A binder for this site on mitochondrial inner membrane protease subunit 2, from flowering plants (Mesangiospermae), faced a problem of mixed chemistry. Short strands and loops presented hydrophobic side chains alongside acidic ones and exposed backbone. Covering greasy surface is generally favorable, but any polar group that loses its water in the process needs a new partner.

The target sequence was: MGTVNFVWNLTKNYFTFGLIGLTVSDRYASIVPVGGISMSPTFNPHDDSSMRALTRDFVVMEKLCLEKYKFSLGDVVVFSSPTNHKEKNIKRITALPGDLVSTPHYDAVVIPEGHCWVEGDNQAWSLDSRSFGPIPLGLVRGRVTHVVWPPHRVGKVERMTPKSLTPF

The starting design, a helical minibinder of 85 residues, was: HEEEELRRRLKKEARAAFRRMLRIYREQRERKRAGEDDDEDGGYPISTDEMVKLQEYYQKFMKSGKEEDFLEFMRYYDELMALVQ

In silico complex, binder last:
């Protein structure tokens, strides 16, 4: 009798913590598929194009960054496209508010407060801030921390920082 | 004929002014990042917001080519430059 009641209480406690964990996980992290080659070789790094479409990377994005919008240079973020808000893009932050960025079409761009500059790791095949300018931080949906699929690619996403904030 | 030459001259002048302020701003940020304190002649530190506002005026004029927009840019530039100097 006491053993059954003891086991039941443990089961309820475990179930309760499990529900809390699911709620916290759902609010603070998401798994997102990576489409395209704009972040190659960081994501979708295949040389064999015949298999590329079938081995898409999946990543974890954490959402805790959205409470204070504090980002570092080199962070990889998921954001709503400024040209089509139903689309999500994944790019790397290469400039933060107050930084200067040189562009082919302008002498320089100073990044306003509440914005960031994003670029794909695959520079030649990336549509990013070089085309649409700085993005508002409000469009950011989370920061990518890990690749979780396919199994041979599971691992941490490294933060890559530029040597200088003024690469002139 | 004269209108196009005036527009070209105004754009050249605006670009030179904007580049001068960018240089000052960049140097201030480099000193701040290096941890240097200016204890002798603390110049007016240009804020990111002020620089972005100047940039918006500059881009507006460079896109439109209107003399009205040039004057608006130069007025704000002169206000900032007077504080810096």
């Amino acid at each position: 009798m006491g053993t059954v009641n003891f086991v039941w209480n443990l089961t309820k406690n475990y179930f309760t913590f499990g529900l809390i964990g699911l709620t916290v996980s759902d609010r603070y992290a998401s798994i997102v598929p990576v489409g395209g080659i704009s972040m190659s070789p960081t994501f979708n790094p295949h040389d064999d194009s015949s298999m590329r479409a079938l081995t898409r990377d999946f990543v974890v994005m954490e959402k805790l960054c959205l409470e204070k919008y504090k980002f570092s240079l080199g962070d990889v973020v998921v954001f709503s496209s400024p040209t089509n808000h139903k689309e999500k893009n994944i790019k790397r932050i290469t400039a933060l508010p107050g930084d200067l960025v040189s562009t082919p079409h302008y002498d320089a761009v100073v990044i306003p407060e509440g914005h960031c500059w994003v670029e794909g790791d695959n520079q030649a095949w990336s549509l990013d801030s070089r085309s649409f300018g700085p993005i508002p931080l409000g469009l950011v949906r989370g920061r990518v921390t890990h690749v979780v699929w396919p199994p041979h690619r599971v691992g941490k996403v490294e933060r890559m920082t530029p040597k200088s904030l003024t690469p002139f | 004929h004269e209108e196009e030459e005036l527009r070209r001259r105004l754009k050249k002048e605006a670009r030179a002014a904007f580049r001068r302020m960018l240089r000052i701003y960049r140097e201030q940020r480099e000193r701040k990042r290096a941890g240097e304190d200016d204890d002798e002649d603390g110049g007016y530190p240009i804020s990111t917001d002020e620089m972005v506002k100047l940039q918006e005026y500059y881009q507006k004029f460079m896109k439109s080519g209107k003399e009205e927009d040039f004057l608006e840019f130069m007025r704000y530039y002169d206000e900032l430059m007077a504080l810096v100097q």

All the structures and binding effects described here came from computation rather than experiment.

In the starting model, the binder's first helix offered Arg15 and Arg19 as salt-bridge partners for the target's Asp107, and Arg29 for the target's Asp99. Between them, binder residues Leu22, Tyr25 and Arg26 lay against hydrophobic surface. On the second helix, Thr48, Met51, Val52 and Gln55 together covered the target's Gly98, Val109, Val110 and Pro112. Throughout, residues numbered 97 or higher belong to the target, and the rest to the binder.

The first design combined Tyr25Phe and Arg29Phe, and was predicted to bind more weakly than the start. Both original side chains had hydrogen-bonded to the backbone of the target's Gly98, and Arg29 had also paired with Asp99. Phenylalanine can do neither job. The variant could not be placed reliably on the target, so lost polar pairing was a plausible cause but only an inference.

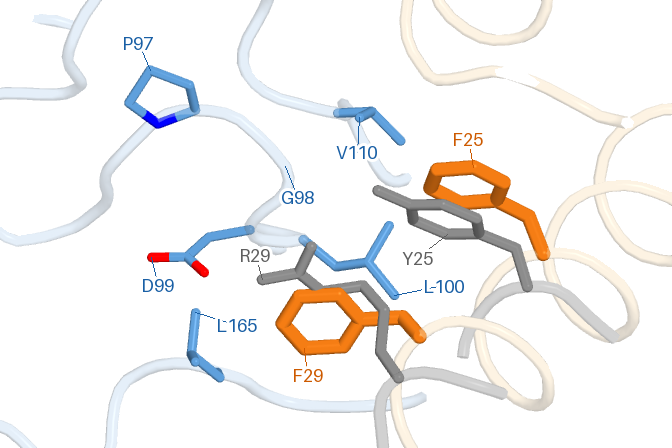
Tyr25Phe and Arg29Phe, with old side chains in gray, new ones in orange, and target residues including Gly98, Asp99 and Leu100 in blue. The close-ups each come from a single predicted structure, whose polar contacts are dashed; the text follows the consensus of the predictions, so the two can differ.

Leu22Trp with Gln55Ile, one swap on each helix, also weakened predicted binding. Leu22 had rested on the target's Leu100, while Gln55 had lain across Val109 and Val110 and hydrogen-bonded to the Val110 backbone. No dependable complex emerged. Tryptophan may have been too bulky, and isoleucine's side chain cannot form a hydrogen bond, but the effects could not be separated.

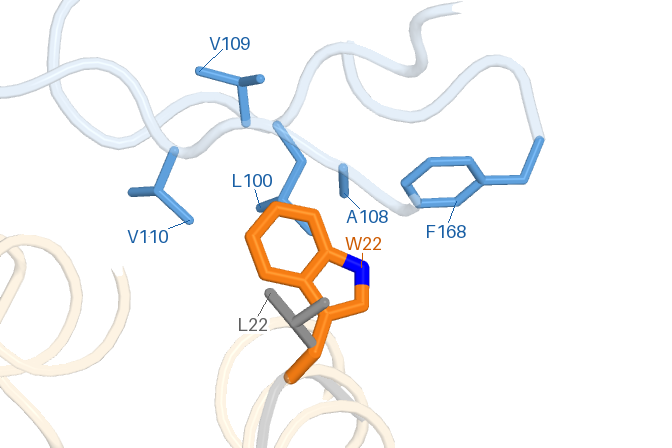
Leu22Trp, laid onto the earlier design's pose, near target Leu100, Ala108 and Val110.

With Tyr25Asn alone, the binder was predicted to bind more weakly. Tyrosine had combined a ring against the target's Leu100 and Val110 with a hydroxyl that reached Gly98. Asparagine is polar but much shorter, and probably could not supply the same reach or coverage, although its position was uncertain. The starting design remained the current lead.

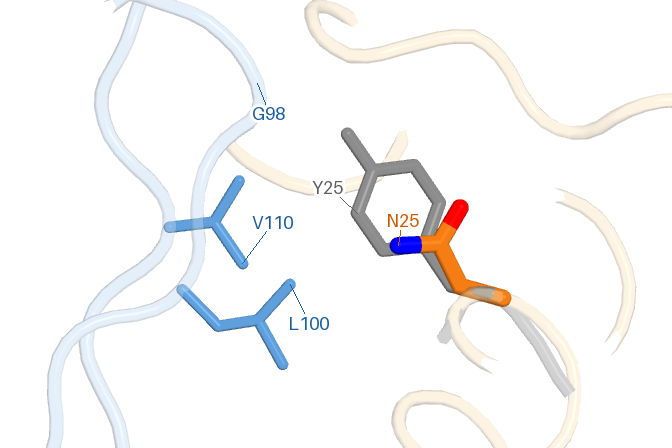
Tyr25Asn, superimposed on the earlier pose, with target Gly98, Leu100 and Val110.

The next design carried Gln59Met and Met62Trp on the second helix, and was predicted to bind more tightly. Neither original residue had touched the target consistently. Now Met59 lay against the target's Tyr106 and Val109, and Trp62 met Tyr106 too. The binder's unchanged Tyr58 joined them on that ring, and Arg19 settled against Asp107. The pair appeared to extend the interface by surrounding a loop tyrosine with nonpolar surface. Both swaps were carried forward.

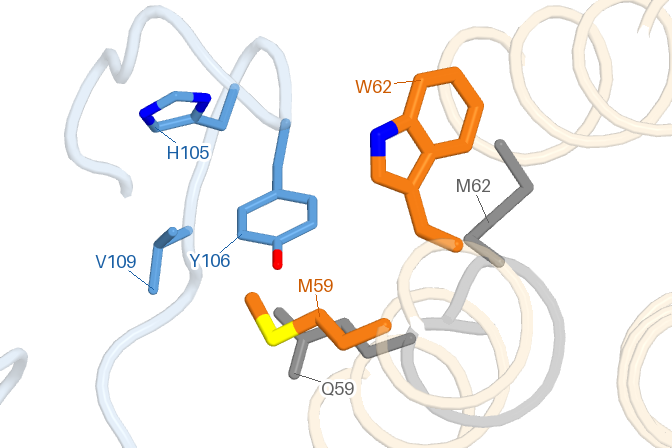
Gln59Met and Met62Trp beside target His105, Tyr106 and Val109.

Adding Met51Leu and Gln55Phe made predicted binding far weaker than in the current lead. Met51 and Gln55 had both contacted the target's Val110, and the variant found no convincing placement. Phenylalanine could not keep glutamine's bond to the strand backbone, while branched leucine may have fitted less well than flexible methionine.

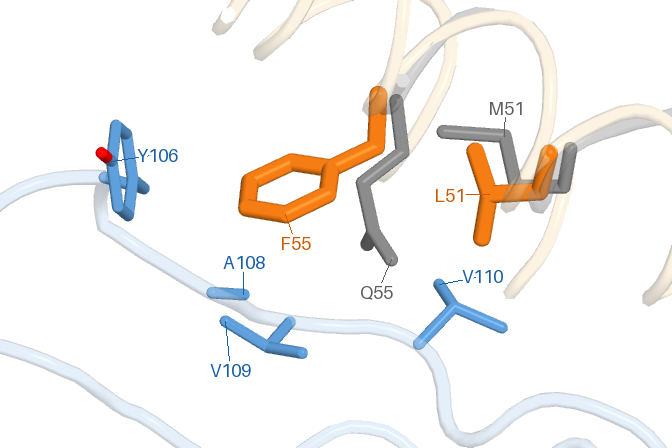
Met51Leu and Gln55Phe, overlaid on the earlier pose, near target Val109 and Val110.

Gln55Trp, tried by itself, was likewise predicted to bind much more weakly. It gave no trustworthy structure, but it did isolate the position. Every hydrophobic replacement for Gln55 had accompanied a setback, suggesting that the backbone of the target's Val110 needed a slim polar partner despite its greasy surroundings.

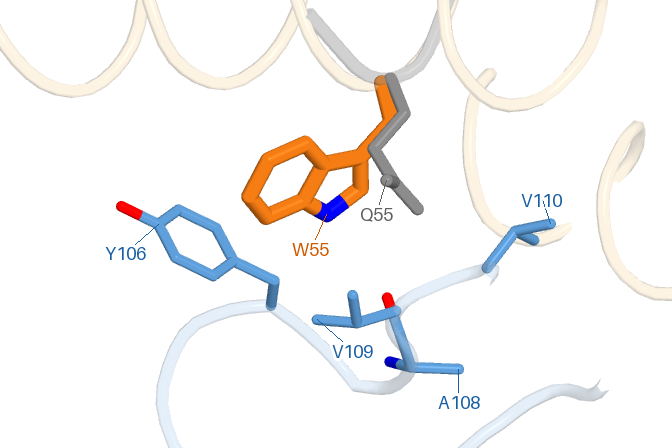
Gln55Trp, placed on the earlier pose, with target Ala108, Val109 and Val110.

Weaker binding was predicted for Trp62Asn. The small amide made no lasting contact where the indole had met the target's Tyr106. The loss also spread along the helix: Met59 left Tyr106 and Val109, and Tyr58 traded its contact with Tyr106 for a hydrogen bond to Asp107. Trp62 therefore seemed to hold its neighbors in place, and it was retained.

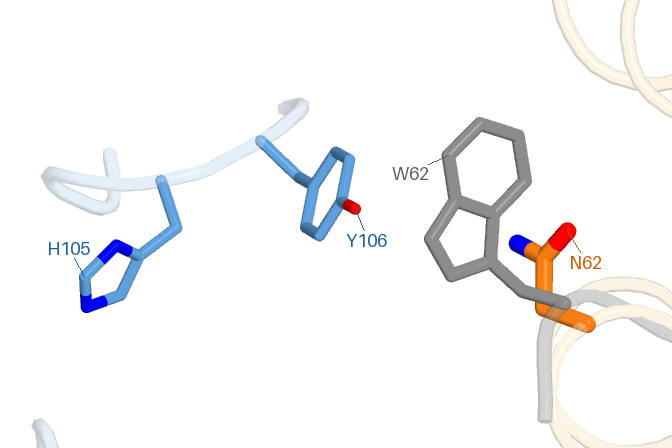
Trp62Asn next to target His105 and Tyr106.

The Tyr58Met design was predicted to bind far more weakly. Tyr58 had leaned on the target's Tyr106, and without it the binder's position became uncertain. Methionine is hydrophobic too, so the result suggested a need for something more specific, perhaps a flat, rigid ring.

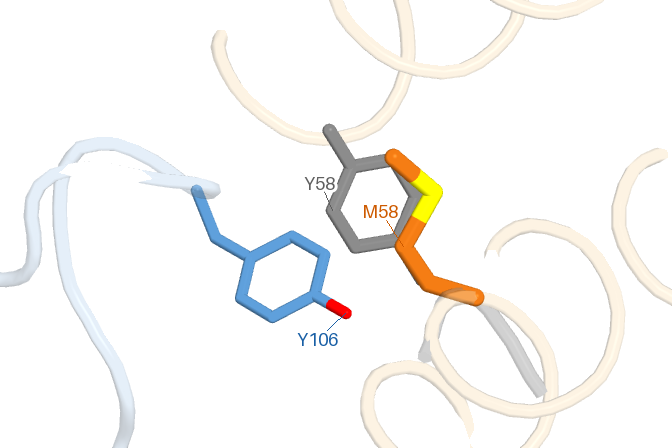
Tyr58Met and target Tyr106.

Back on the first helix, Phe18Leu with Arg26Thr brought a large drop in predicted binding. Phe18 had only grazed the target's Tyr106 and Ala108, and in the current lead Arg26 lay on Leu100. Both swaps shortened side chains, and no reliable complex resulted. These modest contacts did not explain so large an effect.

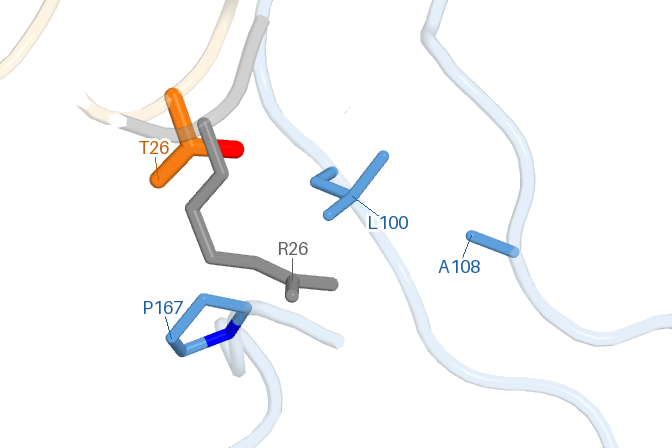
Arg26Thr near target Leu100, Ala108 and Pro167.

A design pairing Arg26His with Arg29Asn was predicted to bind more weakly. His26 contacted the target's Thr166 and Phe168 instead of Leu100, while Asn29 merely brushed Gly98, without arginine's backbone hydrogen bond or its salt bridge to Asp99. Elsewhere on the helix, Leu22 moved from Ala108 to Leu100, Arg23 met Phe168, and Arg19 gave up packing against Asp107 while bonding to the Pro167 backbone. The new contacts apparently could not repay the losses.

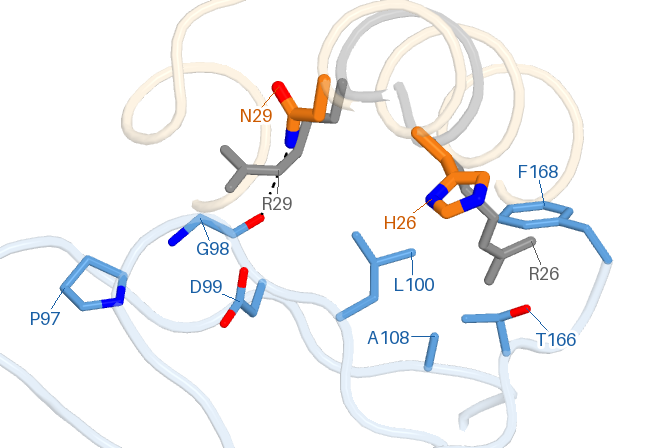
Arg26His and Arg29Asn among target residues including Gly98, Asp99, Thr166 and Phe168.

Met59Ile left predicted binding about the same. Isoleucine kept the contact with the target's Tyr106 but not with Val109, suggesting that the latter mattered little from this position. The current lead kept methionine.

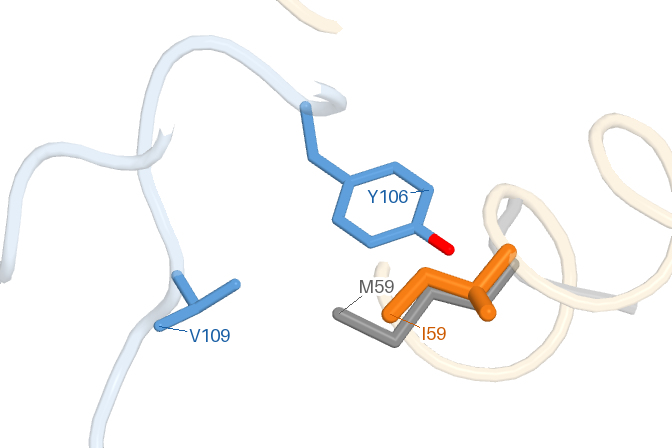
Met59Ile with target Tyr106 and Val109.

Thr48Ile, on the second helix, was predicted to bind more tightly. Threonine had touched only the target's Gly98, whereas isoleucine also reached Pro97, Pro112 and Glu113. The two residues branch alike, but isoleucine has an ethyl group in place of the hydroxyl, which probably suited the nonpolar proline rings. This design became the current lead.

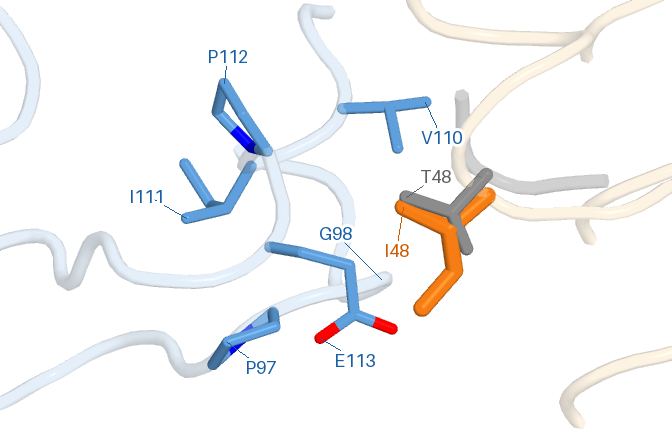
Thr48Ile amid target Pro97, Gly98, Pro112 and Glu113.

Phe18Trp tightened predicted binding further. Where phenylalanine had skimmed the surface, tryptophan hydrogen-bonded to the backbone of the target's Tyr106, and Arg26 picked up contact with Leu100. The indole NH likely made the difference, adding a donor while keeping the position aromatic. The swap joined the current lead.

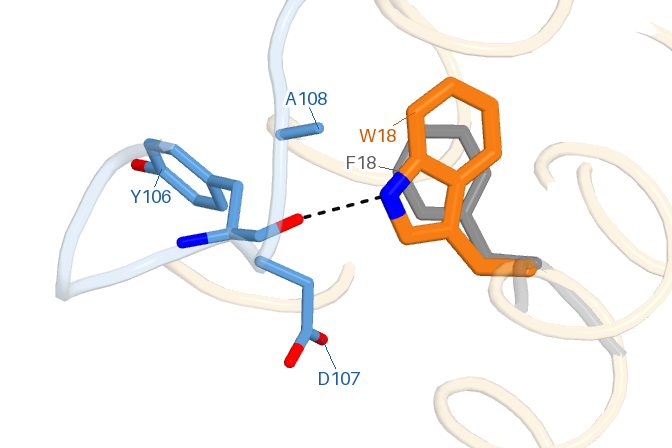
Phe18Trp beside target Tyr106, Asp107 and Ala108.

With Arg26Ala, predicted binding was essentially unchanged. Arginine had lain across the target's Leu100 and Phe168, and alanine scarcely reached Leu100, so that packing seemed dispensable. In hindsight, the earlier setbacks involving position 26 may have owed more to the accompanying swaps at 18 and 29, though threonine and histidine were never tested alone. The swap was not kept.

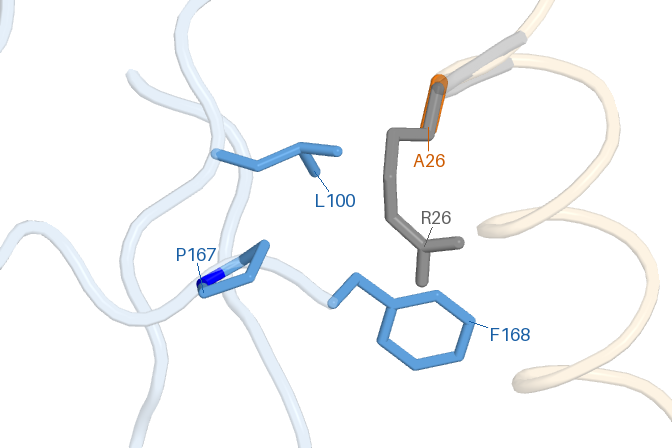
Arg26Ala with target Leu100, Pro167 and Phe168.

Arg33Ala was predicted to bind about as tightly as the current lead, which stayed as it was. The swap removed a salt bridge from the first helix to the target's Asp99. Arg29 already paired with that carboxylate, which may have made another positive charge redundant.

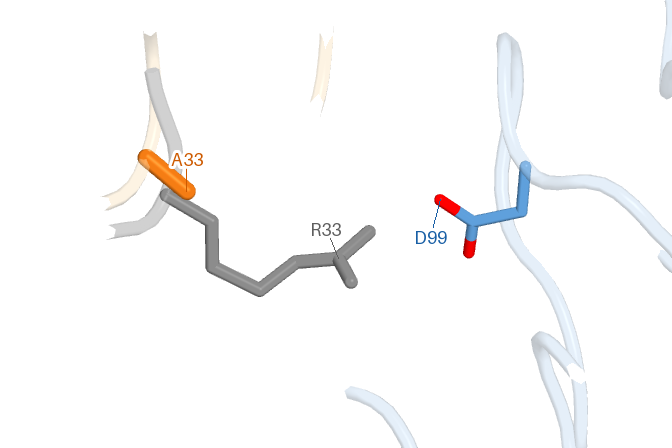
Arg33Ala and target Asp99.

Together, Arg15Tyr and Trp18Gln made predicted binding much weaker. Arg15 had formed a salt bridge with the target's Asp107, which neutral tyrosine cannot do. Glutamine retained a possible donor for the Tyr106 backbone but lacked tryptophan's rigid ring. The modelled complex was unreliable, and neither swap could be singled out.

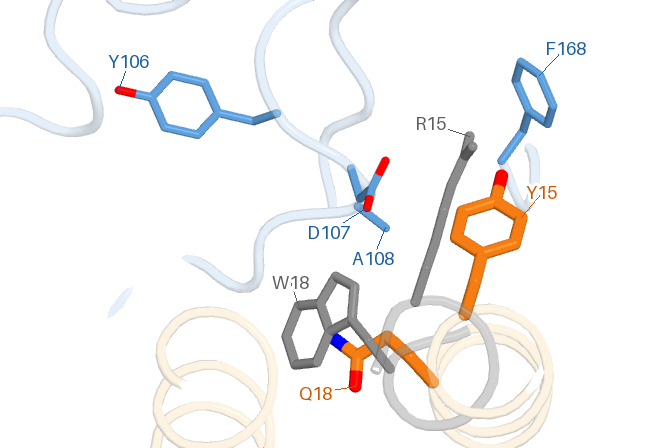
Arg15Tyr and Trp18Gln near target Tyr106, Asp107 and Ala108.

The best design overall carried Phe18Trp, Thr48Ile, Gln59Met and Met62Trp. It was predicted to bind far more tightly than the start, through a confidently modelled interface.

Its sequence was: HEEEELRRRLKKEARAAWRRMLRIYREQRERKRAGEDDDEDGGYPISIDEMVKLQEYYMKFWKSGKEEDFLEFMRYYDELMALVQ

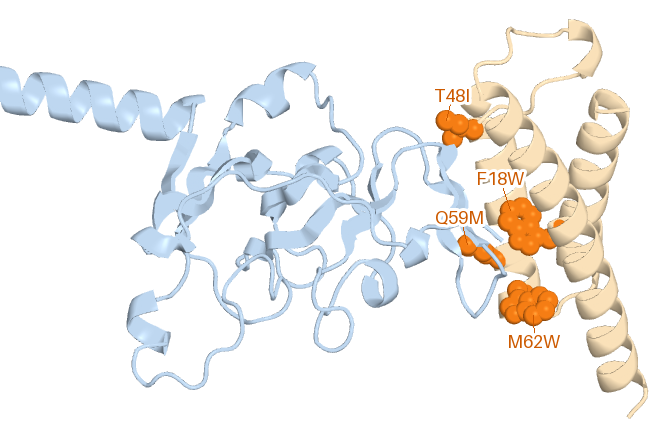
The whole final complex, with the target in pale blue, the binder in pale orange and the side chains that differ from the start as orange spheres.

For this target, the predictions favored nonpolar coverage combined with well-placed partners for the backbone. On the binder's second helix, that meant a hydrophobic residue such as isoleucine at 48 against the target's prolines, glutamine at 55 for the Val110 backbone, and aromatic rings at 58 and 62 around Tyr106, with methionine or isoleucine at 59. On the first helix, it meant tryptophan at 18 and tyrosine at 25, aromatic residues able to bond to the backbone of Tyr106 and Gly98 respectively. Arginines at 15, 19 and 29 matched the target's aspartates, although none was tested alone, while positions 26 and 33 each tolerated alanine. The predictions disfavored shrinking the interface aromatics, and disfavored replacing backbone-bonding side chains with hydrophobic ones, most clearly at position 55.